The target is an RNA-binding S4 domain-containing protein from Thermodesulfobacteriota.

Target sequence: MTEQAVRSAVIHTPFIELDKLLKRENLAATGGEAGLLIAAGLVRVNGEIERRKRRKLYPGDRVATGEKRLEVVTVLQE

Starting antibody Fv, with heavy (HC) and light (LC) variable domains each numbered sequentially: VH: EVQLVESGGGLVQPGGSLRLSCAASGFTLSYANMHWVRQAPGKGLEWVASIVTFIGSTSYADSVKGRFTISADTSKNTAYLQMNSLRAEDTAVYYCARLGVDDDEDDDDYLIAKLYWGQGTLVTVSS VL: DIQMTQSPSSLSASVGDRVTITCRASQSDLHTLAWYQQKPGKAPKLLIYSGSNLESGVPSRFSGSRSGTDFTLTISSLQPEDFATYYCQQLYDPRLTFGQGTKVEIK

Modelled complex:
């Protein structure tokens, strides 16, 4: 397996839902495309297939689809 | 209404090539997950290939990898299976199938995923 | 890899019998398990999706259940039109995986 560089997905909220992250990061153009990726088993969260479109993603969570790798990060002050 | 119509099947000699078509209506292939599934005479169902059109992702069963190519032409709303280096064991009815996805009205976190099938096209590989 | 072991491979039954077909998946709790009926010369017909949900238009004598990685299709009272081959199926990481099939024949 060829590893891809992990891209940071910056959030300004405590979490983001999986389908919204896919749309925001241009891995899907619409909610329907995001839903299709998730339902088809093409999206992994922390290494496991995620089938919940509303899966909450917190800073430190990693999302993979195809060759794309994202890590959710925050710029919020604690 | 989703409809899938396969065509292009026929008789071909071993080592030959054939291109199957799957004409789709009732949805756009621009945003689709399409599969080819085959069934040899008297045998079970065997997944062959899939494509996710909007990201260009393709996958193949080991039995066909390197010989078959799945593709889609979104302008014609048609998916294809190019079959090269055909063997007798490739003799089968070939179905195309679309993964349909909807919200689960009873469980907001999950999606409903169902396959919609065409009626199949027969490929016979024989001397 | 997802592997699916379907049993029995065939059975003979009479009209009115209760028929049970089992599919065992190699991984637990995959939400995509479906059951299909197939008659000769026809495409597979969806009966059950997501393990236990009855597809619209399918008679209520068909039911699906799940215990861990064991999935069961039950026909509560077999009818003449139910003599067919049945397949379980899962979707896992773009692949479709099918059970080997169960042929239900008239006794």
């Amino acid at each position: 397996m060829t590893e891809q560089a992990v891209r940071s997905a910056v959030i300004h909220t405590p979490f983001i839902e999986l389908d919204k992250l896919l749309k925001r990061e241009n891995l899907a153009a619409t909610g329907g495309e995001a839903g299709l990726l998730i339902a088809a088993g093409l999206v992994r969260v922390n290494g496991e297939i995620e089938r919940r479109k509303r899966r909450k993603l917190y800073p430190g969570d990693r999302v993979a689809t195809g060759e794309k790798r994202l890590e959710v990060v925050t710029v919020l002050q604690e | 209404e989703v409809q899938l119509v396969e065509s292009g099947g026929g008789l071909v000699q071993p080592g030959g090539s054939l291109r199957l078509s799957c004409a789709a209506s009732g949805f756009t292939l621009s945003y689709a997950n399409m599969h080819w599934v085959r069934q040899a005479p008297g045998k079970g169902l065997e997944w062959v290939a899939s494509i996710v059109t909007f990201i260009g992702s393709t996958s193949y069963a080991d039995s066909v990898k390197g010989r078959f190519t799945i593709s889609a032409d979104t302008s014609k709303n048609t998916a294809y299976l190019q079959m090269n280096s055909l063997r007798a064991e490739d003799t089968a009815v070939y179905y195309c199938a679309r993964l349909g996805v909807d919200d689960d009205e009873d469980d907001d976190d999950y999606l409903i995923a169902k396959l919609y099938w065409g009626q199949g096209t027969l490929v016979t590989v024989s001397s | 890899d997802i592997q699916m072991t379907q049993s029995p491979s065939s059975l003979s039954a009479s009209v009115g019998d209760r028929v049970t077909i089992t599919c065992r998946a190699s991984q637990s709790d995959l939400h995509t398990l479906a059951w299909y009926q197939q008659k000769p010369g026809k495409a597979p017909k969806l009966l059950i999706y997501s393990g236990s949900n009855l597809e619209s238009g399918v008679p209520s004598r068909f039911s699906g259940s799940r215990s861990g990685t064991d999935f069961t299709l039950t026909i509560s009272s077999l009818q003449p039109e139910d003599f067919a081959t049945y397949y379980c199926q899962q979707l896992y990481d773009p692949r479709l995986t099918f059970g080997q099939g169960t042929k239900v024949e008239i006794k």

All structures and outcomes here are computed predictions, untested by experiment.

## HC 32, LC 31 and LC 53

The starting design is the first baseline. Its HC Ala32 only grazes the target's Leu36, while LC His31 and LC Asn53 make no steady target contact. Might the HC Ala32Ser/LC His31Arg/LC Asn53Lys mutant be expected to bind more poorly?

No; it should bind better, and it becomes the baseline. HC Ser32 still grazes Leu36, LC Arg31 brushes target Arg51, and LC Lys53 stays clear. Elsewhere, HC Asp109 gains packing and a backbone hydrogen bond with target Arg54. That may help, but no single edit can take the credit.

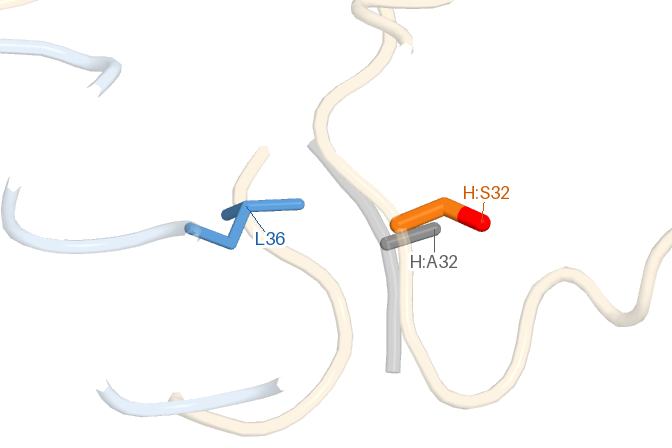
HC Ala32Ser beside target Leu36, with the old side chain gray, the new one orange and target residues blue. Throughout, dashed lines are the polar contacts of just the one model drawn; the text follows the consensus of the predictions, so the two can differ.

## HC 31, HC 110 and LC 92

HC Tyr31 rests against target Glu33, HC Tyr110 against Arg51 and Arg52, and LC Tyr92 against Ile49. Does HC Tyr31Phe/HC Tyr110Phe/LC Tyr92Asp reduce predicted affinity?

Yes, it seems to decrease, so the baseline stays. Both phenylalanines keep the tyrosines' partners. LC Asp92 leaves Ile49 for a salt bridge with Arg51, while LC Asp29 loses its own bridge to that arginine and HC Asp109 loses its new Arg54 contacts. The added bridge may merely replace an existing one.

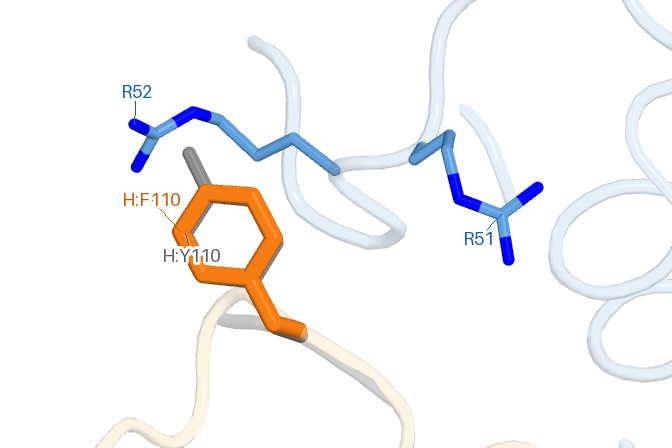
HC Tyr110Phe with target Arg51 and Arg52.

## HC 54

HC Phe54, in CDR-H2, lies across Glu33, Leu36 and Leu37 of the target's helix. Is HC Phe54Val expected to keep, gain or lose binding?

It is likely to lose a great deal, and is dropped. The valine reaches only Glu33, although neighboring HC Ile55 picks up Leu37. HC Asp109 also loses its backbone bond to target Arg54. Lost packing may be only part of the explanation, since a beta-branched residue could also shift the loop.

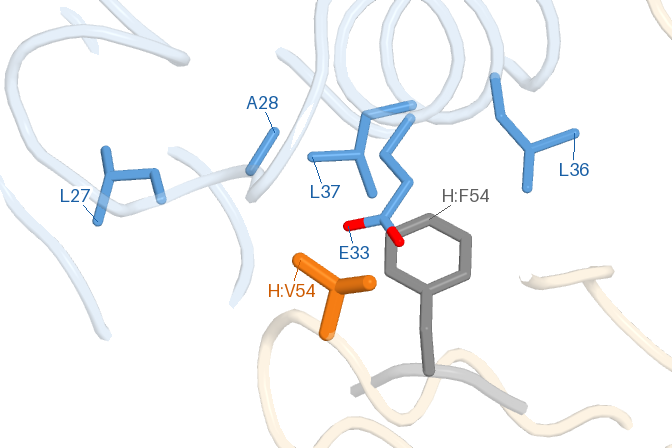
HC Phe54Val with target Glu33, Leu36 and Leu37.

## HC 32, HC 115 and LC 31

HC Ser32 and LC Arg31 lightly touch target Leu36 and Arg51, respectively. HC Leu115, in CDR-H3, has no steady target contact. Would HC Ser32Ala/HC Leu115Asp/LC Arg31His likely compromise the binder's hold?

Yes, the predicted hold is far weaker, and the mutant is discarded. No reliable binding arrangement emerges. Two edits restore starting residues, so suspicion falls on HC Leu115Asp, whose charge might disturb the support beneath the loop.

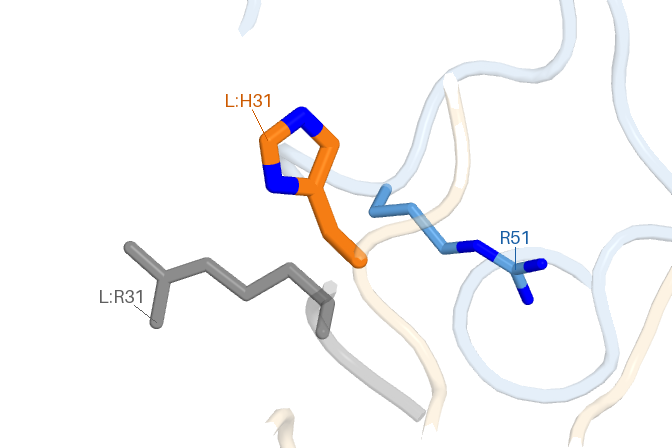
LC Arg31His near target Arg51, with the mutant laid onto the baseline's pose.

## Aspartate at HC 31

HC Tyr31, in CDR-H1, leans on target Glu33. Is HC Tyr31Asp predicted to hurt or help binding?

It is predicted to hurt, so the tyrosine stays. The aspartate only skims Leu36. HC Asn33 gains a hydrogen bond to that leucine's backbone, but HC Leu99 loses target Ala40 and HC Leu111 loses Ala39. Repulsion between the new carboxylate and Glu33 plausibly nudges the binder out of position.

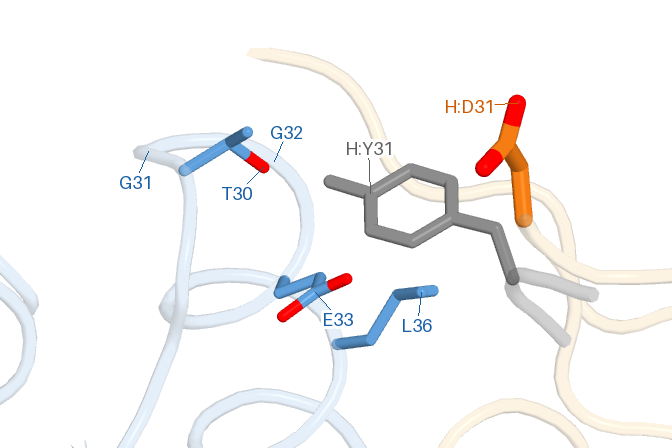
HC Tyr31Asp near target Gly32, Glu33 and Leu36.

## HC 33, HC 108 and LC 92

HC Asn33 sits against target Leu36, HC Asp108 hydrogen-bonds through its backbone to Arg54, and LC Tyr92 covers Ile49. Might HC Asn33Tyr/HC Asp108Ala/LC Tyr92His be expected to bind more poorly?

Yes, poorer binding is expected, and the baseline stands. HC Tyr33 spreads over Leu36, Ala40 and Leu42, but the other new residues make only glancing contacts. The LC Asp93 salt bridge to target Arg44 disappears, along with the HC Asp109 backbone bond to Arg54 and HC Leu111's contact with Ile38. These losses may outweigh the added packing.

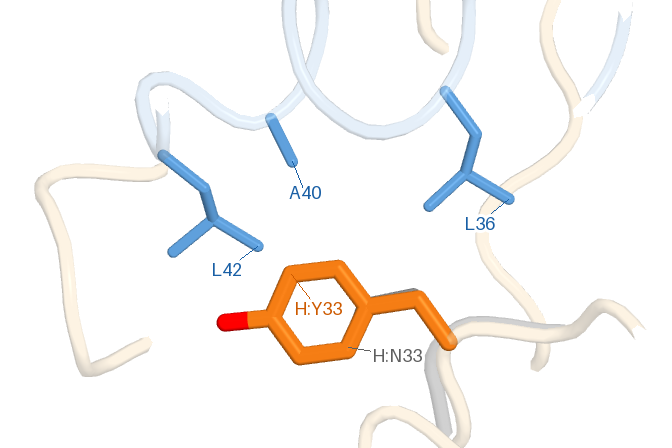
HC Asn33Tyr with target Leu36, Ala40 and Leu42.

## LC 91

LC Leu91, in CDR-L3, nestles against target Ala40 and hydrogen-bonds through its backbone to Arg51. Does LC Leu91Trp reduce predicted affinity?

Yes, it seems to fall sharply, and the leucine is kept. The complex can no longer be modelled with confidence. There is probably too little room for an indole ring against the end of the target's helix.

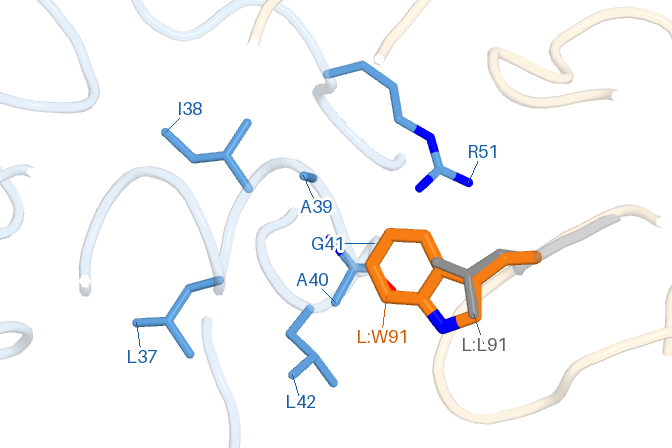
LC Leu91Trp near target Ala40, Leu42 and Arg51, with the mutant laid onto the baseline's pose.

## HC 32, HC 108 and LC 94

HC Ser32 grazes target Leu36, HC Asp108 bonds to Arg54, and LC Pro94 rests on Leu42. Is HC Ser32Arg/HC Asp108Asn/LC Pro94Arg expected to keep, gain or lose binding?

It is likely to lose heavily, and is set aside. The model finds no convincing placement. Two long, charged side chains replacing compact ones could crowd the interface, though the edits cannot be judged separately.

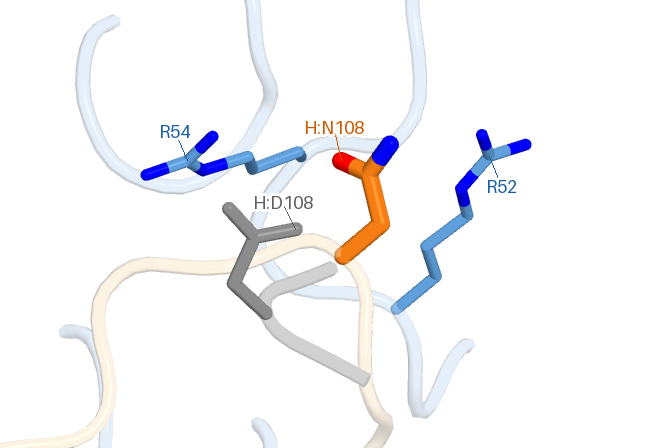
HC Asp108Asn near target Arg52 and Arg54, with the mutant laid onto the baseline's pose.

## Asparagine at HC 31

HC Tyr31 still lies against target Glu33. Would HC Tyr31Asn likely compromise the binder's hold?

That is unlikely; the predicted hold is about the same, and the baseline is unchanged. The asparagine only brushes Glu33 and Leu36, so the ring seems dispensable. Since asparagine and aspartate are similar in size, this points to charge as the trouble with HC Tyr31Asp.

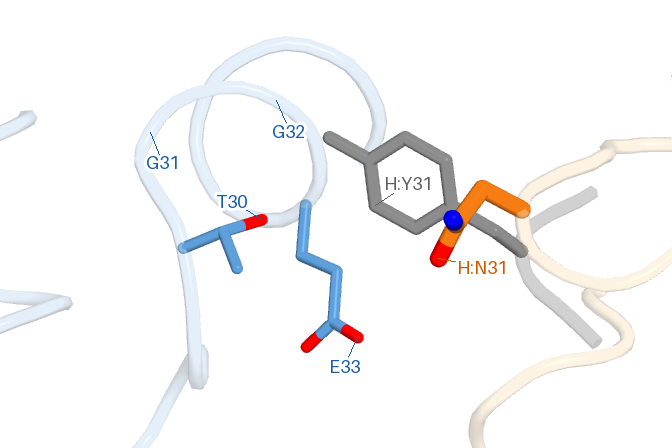
HC Tyr31Asn near target Gly31, Gly32 and Glu33.

## HC 99 and LC 92

HC Leu99 meets target Ala40, and LC Tyr92 meets Ile49. Is HC Leu99Trp/LC Tyr92Phe predicted to hurt or help binding?

It is predicted to hurt badly, and neither edit is kept. No dependable pose remains. Removing a hydroxyl is the milder change, so extra bulk against Ala40 is the likelier cause, echoing LC Leu91Trp.

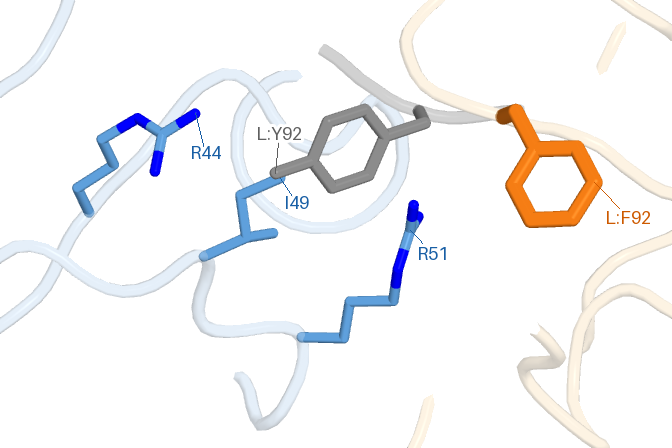
LC Tyr92Phe with target Arg44, Ile49 and Arg51.

## HC 103 and LC 53

HC Asp103 forms a salt bridge with the target's Lys53, while the binder's own LC Lys53 has no steady target contact. Might HC Asp103Tyr/LC Lys53Asn be expected to bind more poorly?

Yes, far poorer binding is expected, so the baseline remains. The binder's position becomes uncertain. The LC edit only restores a starting residue, which suggests, without proving, that the loss comes from replacing the acidic partner of the target's lysine.

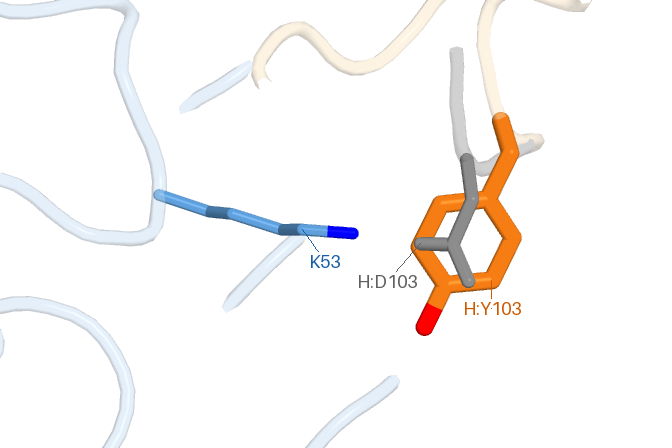
HC Asp103Tyr near target Lys53, with the mutant overlaid for comparison with the old side chain.

## HC 32 and LC 94

HC Ser32 makes slight contact with target Leu36, and LC Pro94 sits on Leu42. Does HC Ser32Ala/LC Pro94Ala reduce predicted affinity?

No, it seems to increase, and this mutant becomes the baseline. HC Ala32 grazes Leu36 as before. LC Ala94 keeps Leu42, and both it and LC Asp93 now form backbone-to-backbone hydrogen bonds with target Ala40. Alanine offers the backbone NH that proline lacks, a plausible source of the gain, although the two edits arrive together.

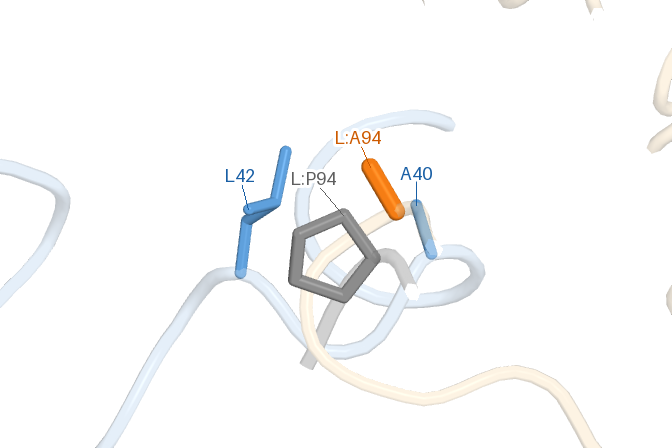
LC Pro94Ala with target Ala40 and Leu42.

## LC 92

In this baseline, LC Tyr92 covers target Ile49 and hydrogen-bonds to Arg44. Is LC Tyr92Arg expected to keep, gain or lose binding?

It is likely to gain, and the edit is carried forward. The arginine still lies against Ile49, presumably using its hydrocarbon stem. Yet it brings positive charge close to target Arg44 and Arg51, and HC Leu111 loses its contact with Ala39. The contacts do not explain the improvement.

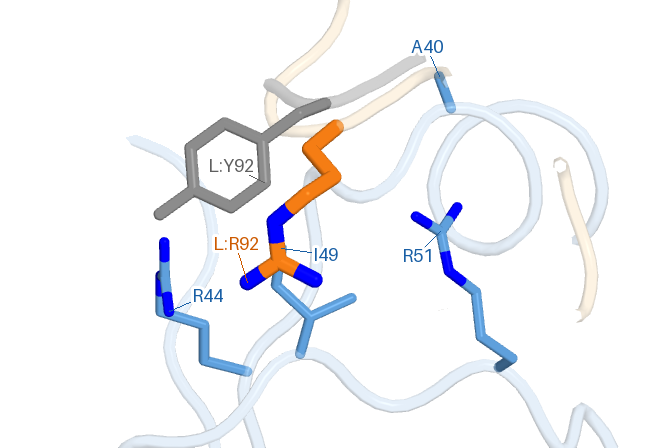
LC Tyr92Arg with target Arg44, Ile49 and Arg51.

## LC 94

LC Ala94 touches target Leu42 and shares a backbone hydrogen bond with Ala40. Would LC Ala94Trp likely compromise the binder's hold?

Yes, the predicted hold weakens greatly, and the alanine stays. No trustworthy complex is modelled. A large ring probably keeps the backbones from approaching, which also fits the earlier loss with the mutant containing LC Pro94Arg.

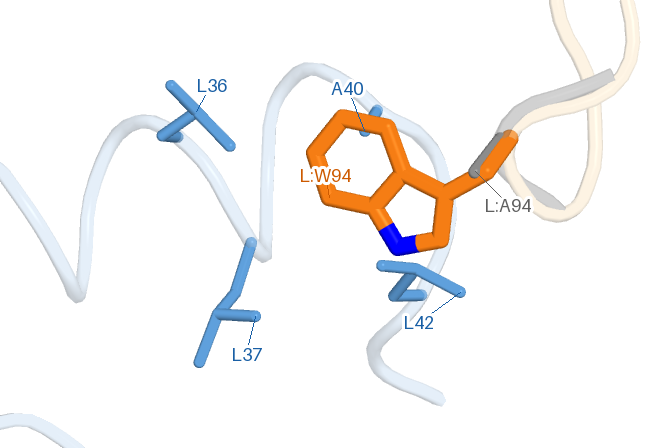
LC Ala94Trp near target Leu37, Ala40 and Leu42, with the mutant laid onto the baseline's pose.

## HC 54, HC 108 and LC 93

HC Phe54 covers target Glu33, Leu36 and Leu37. HC Asp108 has a backbone bond and a salt bridge to Arg54. LC Asp93 bridges to Arg44 and bonds to the backbone of Ala40 and Gly41. Is HC Phe54Asp/HC Asp108Lys/LC Asp93Glu predicted to hurt or help binding?

It does neither appreciably in the model, so the baseline is retained. LC Glu93 preserves the aspartate's interactions, but HC Asp54 has no steady contact and HC Lys108 only skims the target. HC Tyr31 replaces HC Asn33 against Leu36, and HC Leu111 regains Ala39. Such shifts may compensate; in this setting the phenylalanine seems less essential than HC Phe54Val suggested.

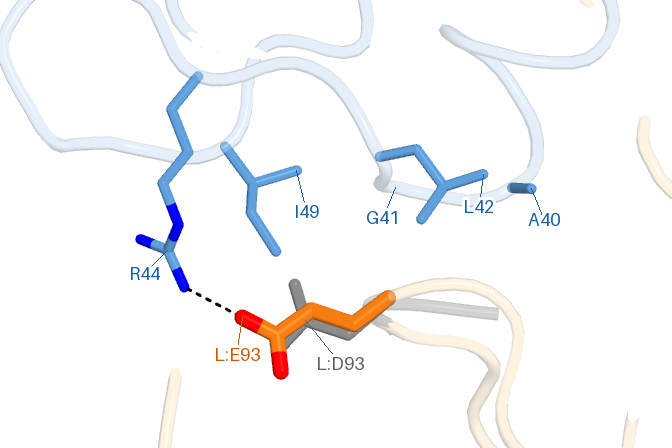
LC Asp93Glu with target Ala40, Gly41 and Arg44.

## LC 31

LC Arg31, in CDR-L1, now lies against target Arg51. Might LC Arg31His be expected to bind more poorly?

No; binding should be similar, and the baseline keeps its arginine. The histidine makes no steady contact, and HC Asp109 loses its salt bridge to target Arg52 and its packing on Arg54. These interactions appear to matter little here.

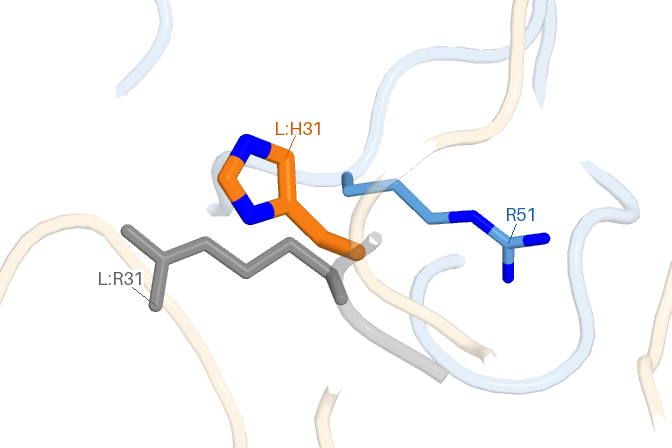
LC Arg31His near target Arg51.

## The design and its target

The best design is the baseline reached with LC Tyr92Arg. It differs from the start by LC His31Arg/LC Asn53Lys/LC Tyr92Arg/LC Pro94Ala and is predicted to bind far better, with a confidently modelled interface.

Final sequence: VH: EVQLVESGGGLVQPGGSLRLSCAASGFTLSYANMHWVRQAPGKGLEWVASIVTFIGSTSYADSVKGRFTISADTSKNTAYLQMNSLRAEDTAVYYCARLGVDDDEDDDDYLIAKLYWGQGTLVTVSS VL: DIQMTQSPSSLSASVGDRVTITCRASQSDLRTLAWYQQKPGKAPKLLIYSGSKLESGVPSRFSGSRSGTDFTLTISSLQPEDFATYYCQQLRDARLTFGQGTKVEIK

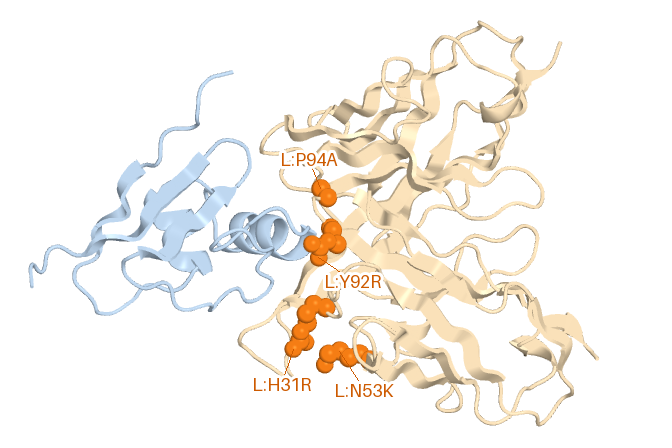
The final complex, with the target pale blue, the binder pale orange and side chains that differ from the start as orange spheres.

The predictions favor a close, hydrophobic fit along the target's helix. HC Leu99 and LC Leu91 meet Ala40, HC Val101 covers Leu36 and Ala39, and HC Leu111 meets Gly35 and Ile38. HC Phe54 covers Leu36 and Leu37 and is favored over valine, though it can be replaced alongside other edits. At LC 94, a small residue with a free backbone NH appears to suit Ala40 and Leu42.

The target's basic loop residues are matched by acidic partners: HC Asp103 for Lys53, HC Asp109 for Arg52, HC Asp108 for Arg54, LC Asp29 for Arg51, and aspartate or glutamate at LC 93 for Arg44. The bridges to Arg52 and Arg54 look dispensable. Charge matching has limits, too, since arginine is favored at LC 92, over Ile49, despite its positive neighbors.

The predictions argue against tryptophan at LC 91 or LC 94 and against negative charge at HC 31, beside target Glu33. Less certainly, because the evidence comes from combined edits, they discourage bulk at HC 99, charge at HC 115 and removal of the acid at HC 103.